Q: The target is a DUF2155 domain-containing protein: MTKLASMPLVTLAWAVAPVTAQAEECVQEKAVYVDMDNAYELRFEPMESESSVSNRFKLAVRNTNIVAEGVVMRSDDQLRADGRIMFECPEGDVTGADLRACTVWQGMVYASDLKGHIRALPGEGESAADRLFLPALGPSIQKSSLWGKGKATVAPWDVLSLKGCNQ

The starting antibody Fv, numbered sequentially along each chain, is: VH: EVQLQQSGVELVRAGSSVKMSCKASGYPFTDVDSNWVKQRPGQGLEWIGYNFEFLRFRTYNEKFKGKTTLTVDKSSNTAYMQLRSLTSEDSAVYFCARSHEKTKWNVFHYWGQGTTLTVSS VL: DIQMTQIPSSLSASLGDRVSISCRASQDVKRKLNWYQQKPDGTIKLLIYFSKKLESGVPSRFSGSGSGTDYSLTISNLEQEDIATYFCQQITIIMNTFGGGTKLEIK

Backbone model:
Amino acid sequence: MTKLASMPLVTLAWAVAPVTAQAEECVQEKAVYVDMDNAYELRFEPMESESSVSNRFKLAVRNTNIVAEGVVMRSDDQLRADGRIMFECPEGDVTGADLRACTVWQGMVYASDLKGHIRALPGEGESAADRLFLPALGPSIQKSSLWGKGKATVAPWDVLSLKGCNQ
Amino acid sequence: EVQLQQSGVELVRAGSSVKMSCKASGYPFTDVDSNWVKQRPGQGLEWIGYNFEFLRFRTYNEKFKGKTTLTVDKSSNTAYMQLRSLTSEDSAVYFCARSHEKTKWNVFHYWGQGTTLTVSS
Amino acid sequence: DIQMTQIPSSLSASLGDRVSISCRASQDVKRKLNWYQQKPDGTIKLLIYFSKKLESGVPSRFSGSGSGTDYSLTISNLEQEDIATYFCQQITIIMNTFGGGTKLEIK
């Protein structure tokens, strides 16, 4: 009864193989980004249907239960990613003034690879960008209803880096 | 390919309500986001509002907030607009319109034929 | 709120003419401006989007230009089928505003 003697050889060669399978699954709709201070998590989510929205994401304030909604639309002649982050918008019938009041940030969403080449924000099914740039994100958050004790208390820089990939 | 078919002519009494429809065909079933536009006889186009289903908004031109209700039925790919407390100022042709594709947001490529509403005293 | 002023309100021209229709915004709309044609039977179609992009199937005698607050639609070699009312539209996620329209007639 000597089945215990063969265990030492199994652990060495097997640990290397799984790494390559994980590298091919990070598409933009599964990508997770963090700011330089690790105060926010920006998580992309799959689009459920054809719509005027080309990307959606959540912006979570880390160490809180606070989450803001993000959408991207492509409405200029160069198909640039026009982004909007919203927090505690009224549901139902709203006007432009209502939407303006609950907007945390609005601007272009730029993307880059690790070499710093600027690119358009990837669409669904495309390989995730390595970095996102949300110009003036920090100052915009500070002027919004997201800012305050128990909510957002760190003004992030404009850059978010790819942290990981959701299943 | 894409067609927006609107409900027929409406003749209604002042003070009542009306609900009109805009059914899309050839459009992906899960996107019923529609714009609505008013045109009084001999006058220009006036944007009423937009049903932004993804964010659960119904965004209205300030002039029409309280006057109109925009709803959707995803299963039939149909958008609806209800007008309440009708007056003669509501007599107009009402159009629905949709964007071509998500990369051309709010470019109204597809238009319905219009629903003519006549409000009688 | 963005106000759109469209000039002229009506225009009479001859076949073969070159005409221009002006659209002015109360603030910079960053070329997020479209042009539509409404035929006499009431049907509406897109001509130009994002200030200058010609929609598929629209004749090349239609062109759009402008930036900032001032935009125009130009029709060269005017044809009988161009009898219509023309509307500009500015677009945002918050609000859409149409110009007052320009009725084009042919002498």

A: All structures and binding outcomes here are computed, and none has been confirmed by experiment.

Q: With H: and L: marking the heavy and light chains, and target residues unprefixed, what does H:F57V+H:K104H do?

A: Predicted affinity increases greatly, and both mutations are kept. In CDR-H2, H:Phe57 lies against Cys89, Val94 and Leu99, whereas H:Val57 meets Glu91 and Val94, and neighboring H:Arg56 gains packing against Glu91. In CDR-H3, H:Lys104 grazes Arg74 and H:His104 grazes Abp76's side of the interface instead. The compact valine may suit the target loop better, but this trial cannot separate the mutations.

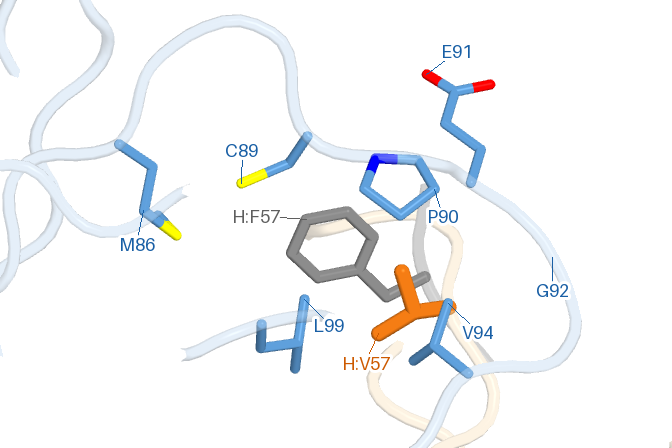
H:F57V near Cys89, Glu91, Val94 and Leu99, with the old side chain gray, the new one orange and target residues blue. The close-ups each come from a single predicted structure, whose polar contacts are dashed; the text follows the consensus of the predictions, so the two can differ.

Q: What about H:T103Y in CDR-H3?

A: Predicted affinity is essentially unchanged, so threonine stays. H:Thr103 only brushes Arg74 and Asp76, and H:Tyr103 just reaches Arg74, giving its ring little to rest on.

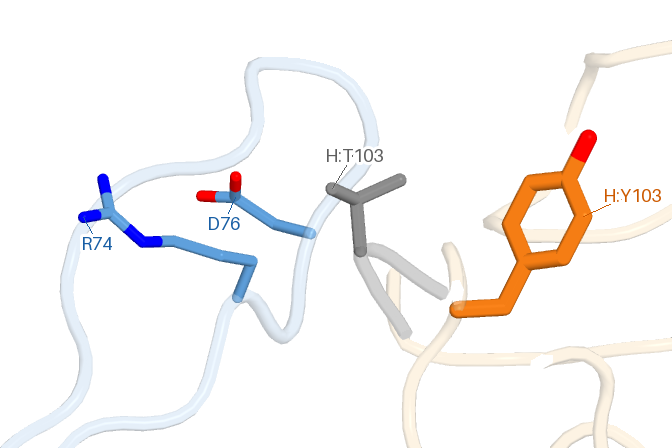
H:T103Y beside Arg74 and Asp76.

Q: How does H:L55V in CDR-H2 fare?

A: It is predicted to weaken binding severely. H:Leu55 makes hydrophobic contact with Met86 on a target strand. Valine may be too short to replace it, though the variant cannot be placed reliably enough to tell.

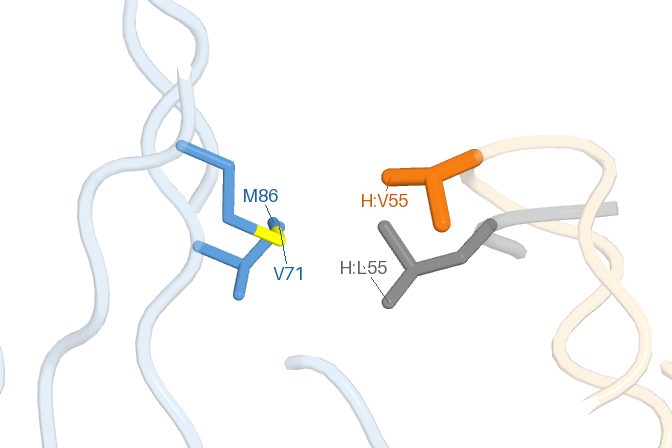
H:L55V beside Val71 and Met86.

Q: And H:R58G, in the same loop?

A: This is computed to be highly unfavorable. H:Arg58 forms a salt bridge with Asp93 and backbone hydrogen bonds with Gly92 and Val94. Glycine removes the charge and may loosen that backbone, but its modelled position is too uncertain to interpret.

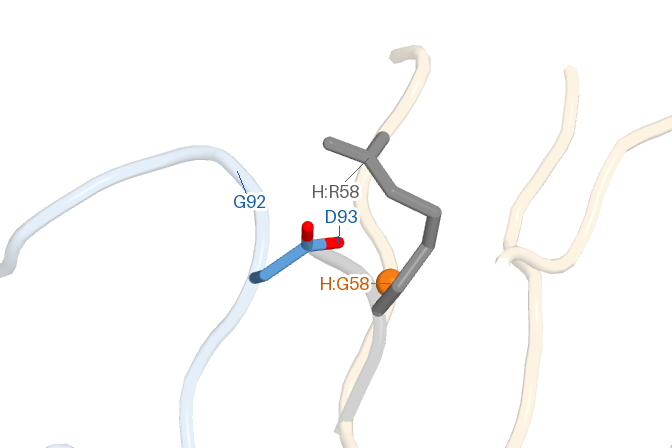
H:R58G laid onto the earlier design's pose, near Gly92 and Asp93.

Q: What happens with H:T59L+H:K102Y?

A: The modelled interface is about as good as before, and neither mutation is kept. In CDR-H2, H:Leu59 retains threonine's contact with Thr95 and adds Val94 and Leu99. In CDR-H3, H:Tyr102 loses lysine's faint contact with Ser51. The salt bridge from L:Asp1 to Arg100 also disappears, so gains and losses may cancel.

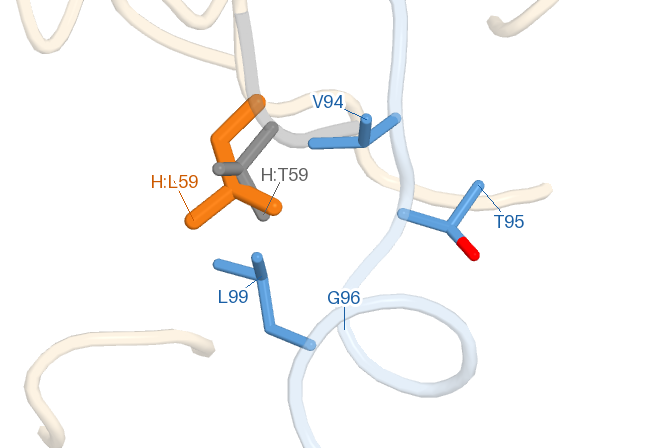
H:T59L beside Val94, Thr95 and Leu99.

Q: What does H:R56G+L:F50I do?

A: Predicted affinity decreases sharply. H:Arg56 has a salt bridge to Glu91, and L:Phe50 in CDR-L2 rests against Ser75 and Asp76. Losing either the charge or the ring could matter, and the variant has no dependable pose.

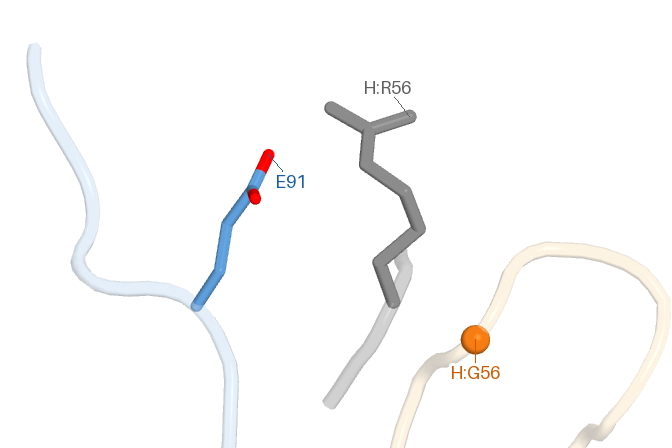
H:R56G laid onto the earlier design's pose, near Glu91.

Q: How about L:I93W in CDR-L3?

A: It is predicted to strengthen binding and joins the best design so far. L:Ile93 touches Met73, while L:Trp93 spreads across Arg84, Met86 and Leu99. The broad indole probably covers more of this patch, where even arginine offers a surface for packing.

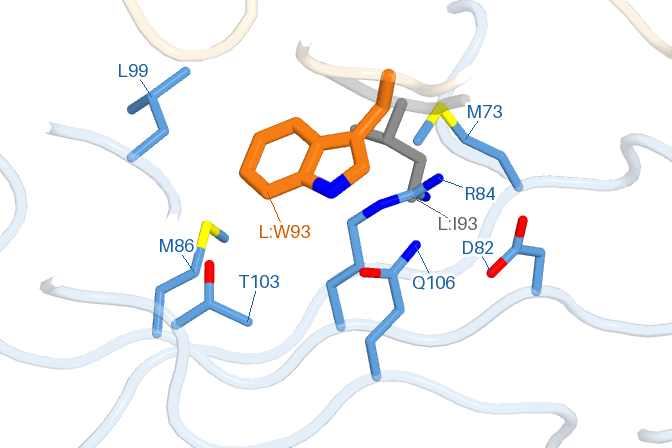
L:I93W among Met73, Arg84, Met86 and Leu99.

Q: On that background, what does H:T103I do?

A: It is computed to be roughly neutral and is set aside. H:Thr103 now contacts Leu79, whereas isoleucine only skims Arg74, Ser75 and Leu79. Extra hydrophobicity seems to find little use here.

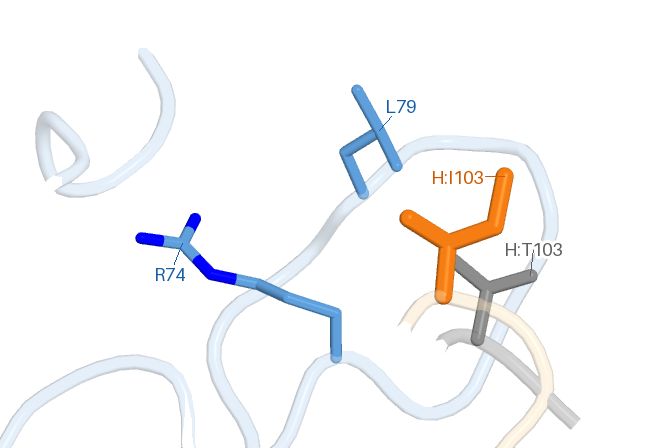
H:T103I beside Arg74 and Leu79.

Q: And L:W93E?

A: The modelled interface deteriorates, so tryptophan stays. L:Glu93 gains a salt bridge to Arg100 but gives up the packing against Arg84, Met86 and Leu99. The charge pair apparently cannot replace that covered surface.

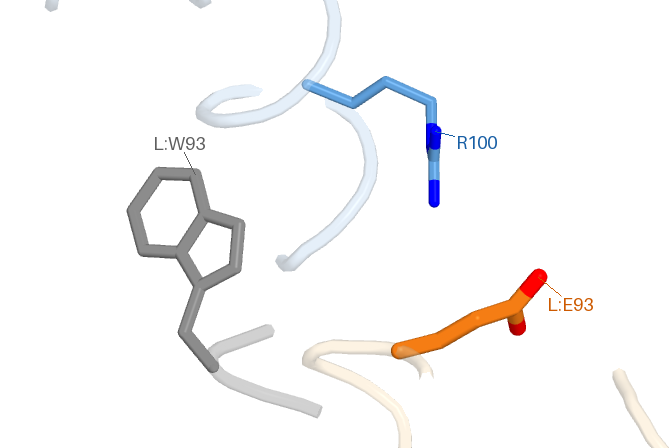
L:W93E near Arg100, with the old binder laid onto the new pose.

Q: What comes of L:K53S+L:T92K?

A: The pair is predicted to impair binding. In CDR-L2, L:Lys53 lies against Asp77, which the shorter serine scarcely reaches. In CDR-L3, L:Thr92 has no lasting contact, and lysine only grazes Gln106. Elsewhere, H:Phe52 loses Met73. Removing a positive charge near Asp77 may contribute, but neither mutation is tested alone.

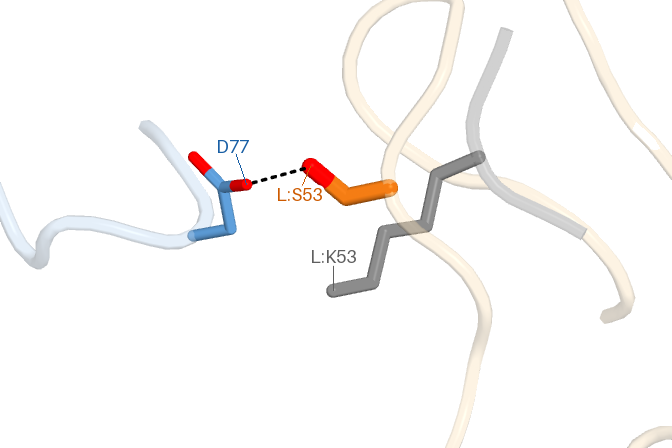
L:K53S beside Asp77.

Q: How does H:V57Y compare?

A: Predicted affinity decreases. Tyrosine contacts Cys89, Val94 and Leu99, as the original phenylalanine does, and packing against Glu91 is lost both here and at H:Arg56. This supports the inference that a compact side chain fits this spot better than an aromatic ring.

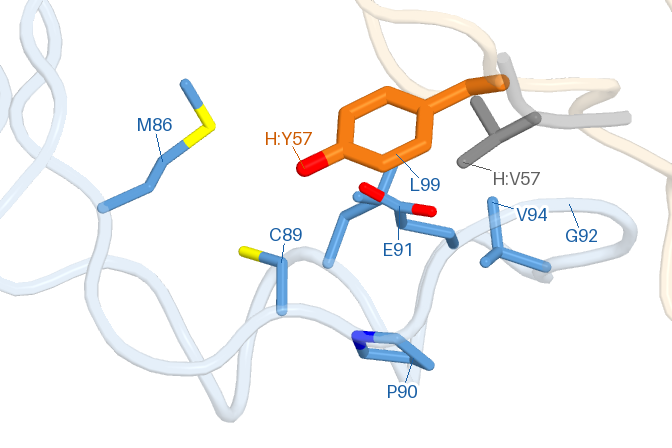
H:V57Y among Cys89, Glu91, Val94 and Leu99.

Q: What about L:K32Y in CDR-L1?

A: The modelled interface improves, and the mutation is carried forward. L:Lys32 has a hydrogen bond to Ser75 and a salt bridge to Asp82. Tyrosine gives up the bridge, still hydrogen-bonds to Ser75, and settles against Ser75 and Met108. A ring with a polar tip plausibly suits this mixed surface better than a charge.

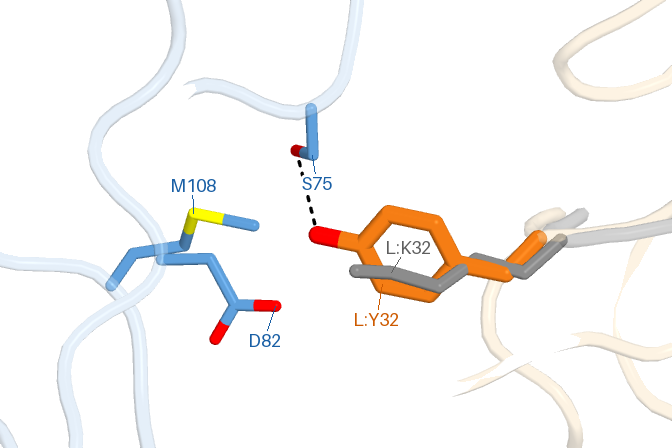
L:K32Y beside Ser75, Asp82 and Met108.

Q: What does H:R58L do?

A: It is predicted to impair binding severely, and no trustworthy pose emerges. Leucine, like glycine, cannot replace the salt bridge to Asp93. Because leucine lacks glycine's flexibility, the two trials together point to the arginine side chain itself.

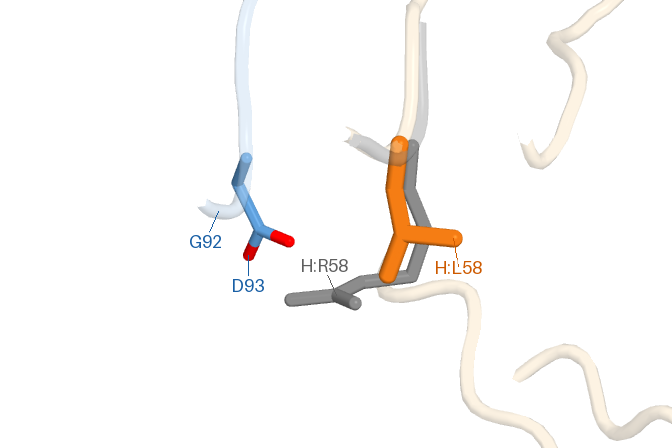
H:R58L beside Gly92 and Asp93.

Q: And H:V32P+H:F54A?

A: The combination is computed to be unfavorable. Neither H:Val32 nor H:Pro32, in CDR-H1, steadily touches the target. In CDR-H2, H:Phe54 sits among the target's Met47, Val53, Arg56 and Val71, while alanine packs only against Val53 and makes a backbone hydrogen bond to the target's Arg56. Lost aromatic packing is a likely cause, although proline could also alter its own loop.

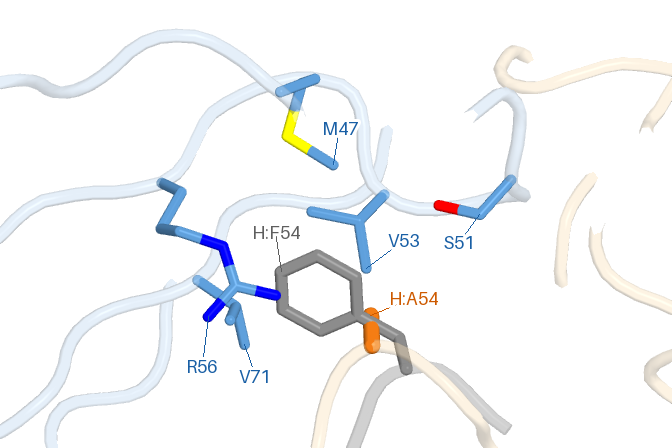
H:F54A among the target's Met47, Val53, Arg56 and Val71.

Q: What happens with H:L55F+H:N106H?

A: Together they are predicted to weaken binding. H:Phe55 contacts Val71 instead of leucine's partner Met86. In CDR-H3, H:Asn106 touches Ser75 and hydrogen-bonds to its backbone, while histidine makes no persistent contact. Either loss could be responsible.

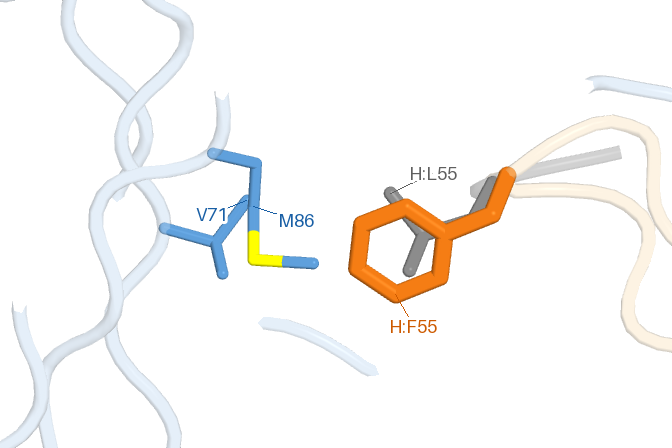
H:L55F beside Val71 and Met86.

Q: How does H:L55Y fare alone?

A: The modelled interface deteriorates greatly. Tyrosine keeps Met86 and adds Val71, but H:Arg56 loses its salt bridge to Glu91, and H:Lys102 loses contact with Glu50. The ring may disturb its neighbors. Alongside the valine and phenylalanine variants, this suggests a need for leucine's particular size and shape.

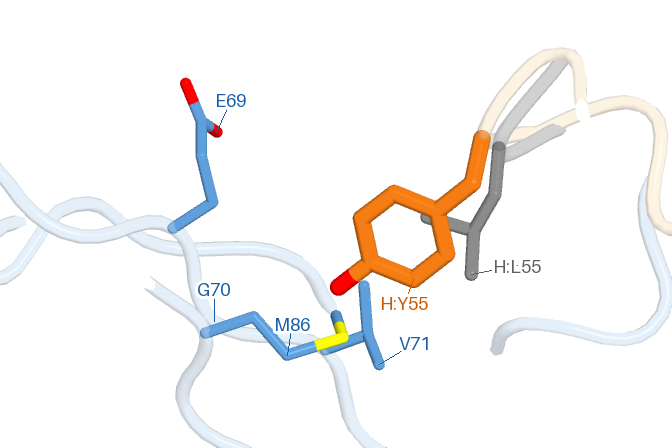
H:L55Y near Glu69, Gly70, Val71 and Met86.

Q: What about H:R56Q?

A: Predicted affinity decreases. Glutamine preserves the backbone hydrogen bond with Gly92 but loses both the packing and the salt bridge with Glu91. Arginine's reach and charge therefore appear to add something beyond the backbone pairing.

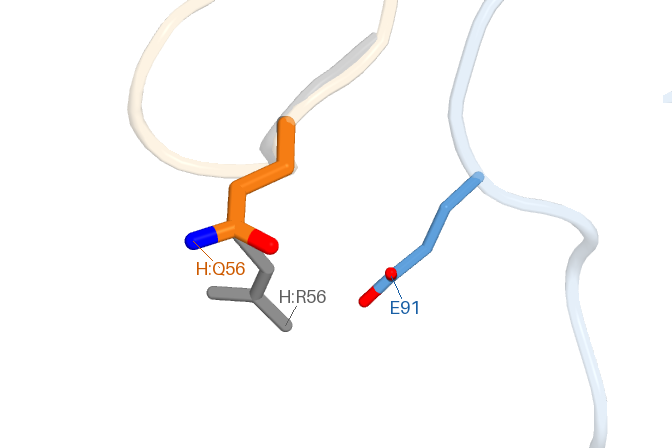
H:R56Q beside Glu91.

Q: Which design is best overall?

A: It carries H:F57V+H:K104H+L:K32Y+L:I93W. It is predicted to bind far better than the starting design, with moderate confidence in the modelled interface.

Its sequence is: VH: EVQLQQSGVELVRAGSSVKMSCKASGYPFTDVDSNWVKQRPGQGLEWIGYNFEFLRVRTYNEKFKGKTTLTVDKSSNTAYMQLRSLTSEDSAVYFCARSHEKTHWNVFHYWGQGTTLTVSS VL: DIQMTQIPSSLSASLGDRVSISCRASQDVKRYLNWYQQKPDGTIKLLIYFSKKLESGVPSRFSGSGSGTDYSLTISNLEQEDIATYFCQQITWIMNTFGGGTKLEIK

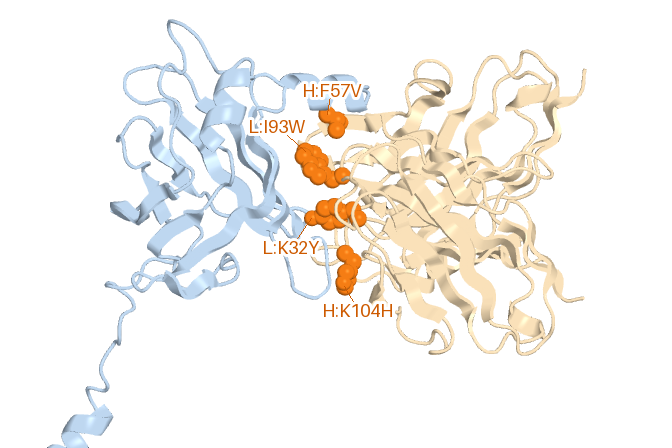
The whole final complex, with the target pale blue, the binder pale orange and side chains that differ from the start as orange spheres.

Q: What does this target want from a binder?

A: The predictions favor a CDR-H2 that pairs its backbone with Gly92 and Val94 and meets that acidic loop with positive charges, H:Arg56 at Glu91 and H:Arg58 at Asp93. Around these, they favor closely sized hydrophobic residues: compact H:Val57, H:Leu55 against Met86 and probably aromatic H:Phe54 by Met47, Val53 and Val71.

On the light chain, aromatic packing is preferred to the salt bridges tried at the same positions, with L:Trp93 over Met73, Arg84 and Met86, and L:Tyr32 at Ser75 and Met108. H:Asn106 and L:Lys53 may be worth keeping, though the evidence comes from paired mutations. Enlarging H:Thr103 brings no predicted benefit. The predictions argue against removing either of those arginines, shortening H:Leu55, or putting aromatic rings in place of H:Leu55 or H:Val57.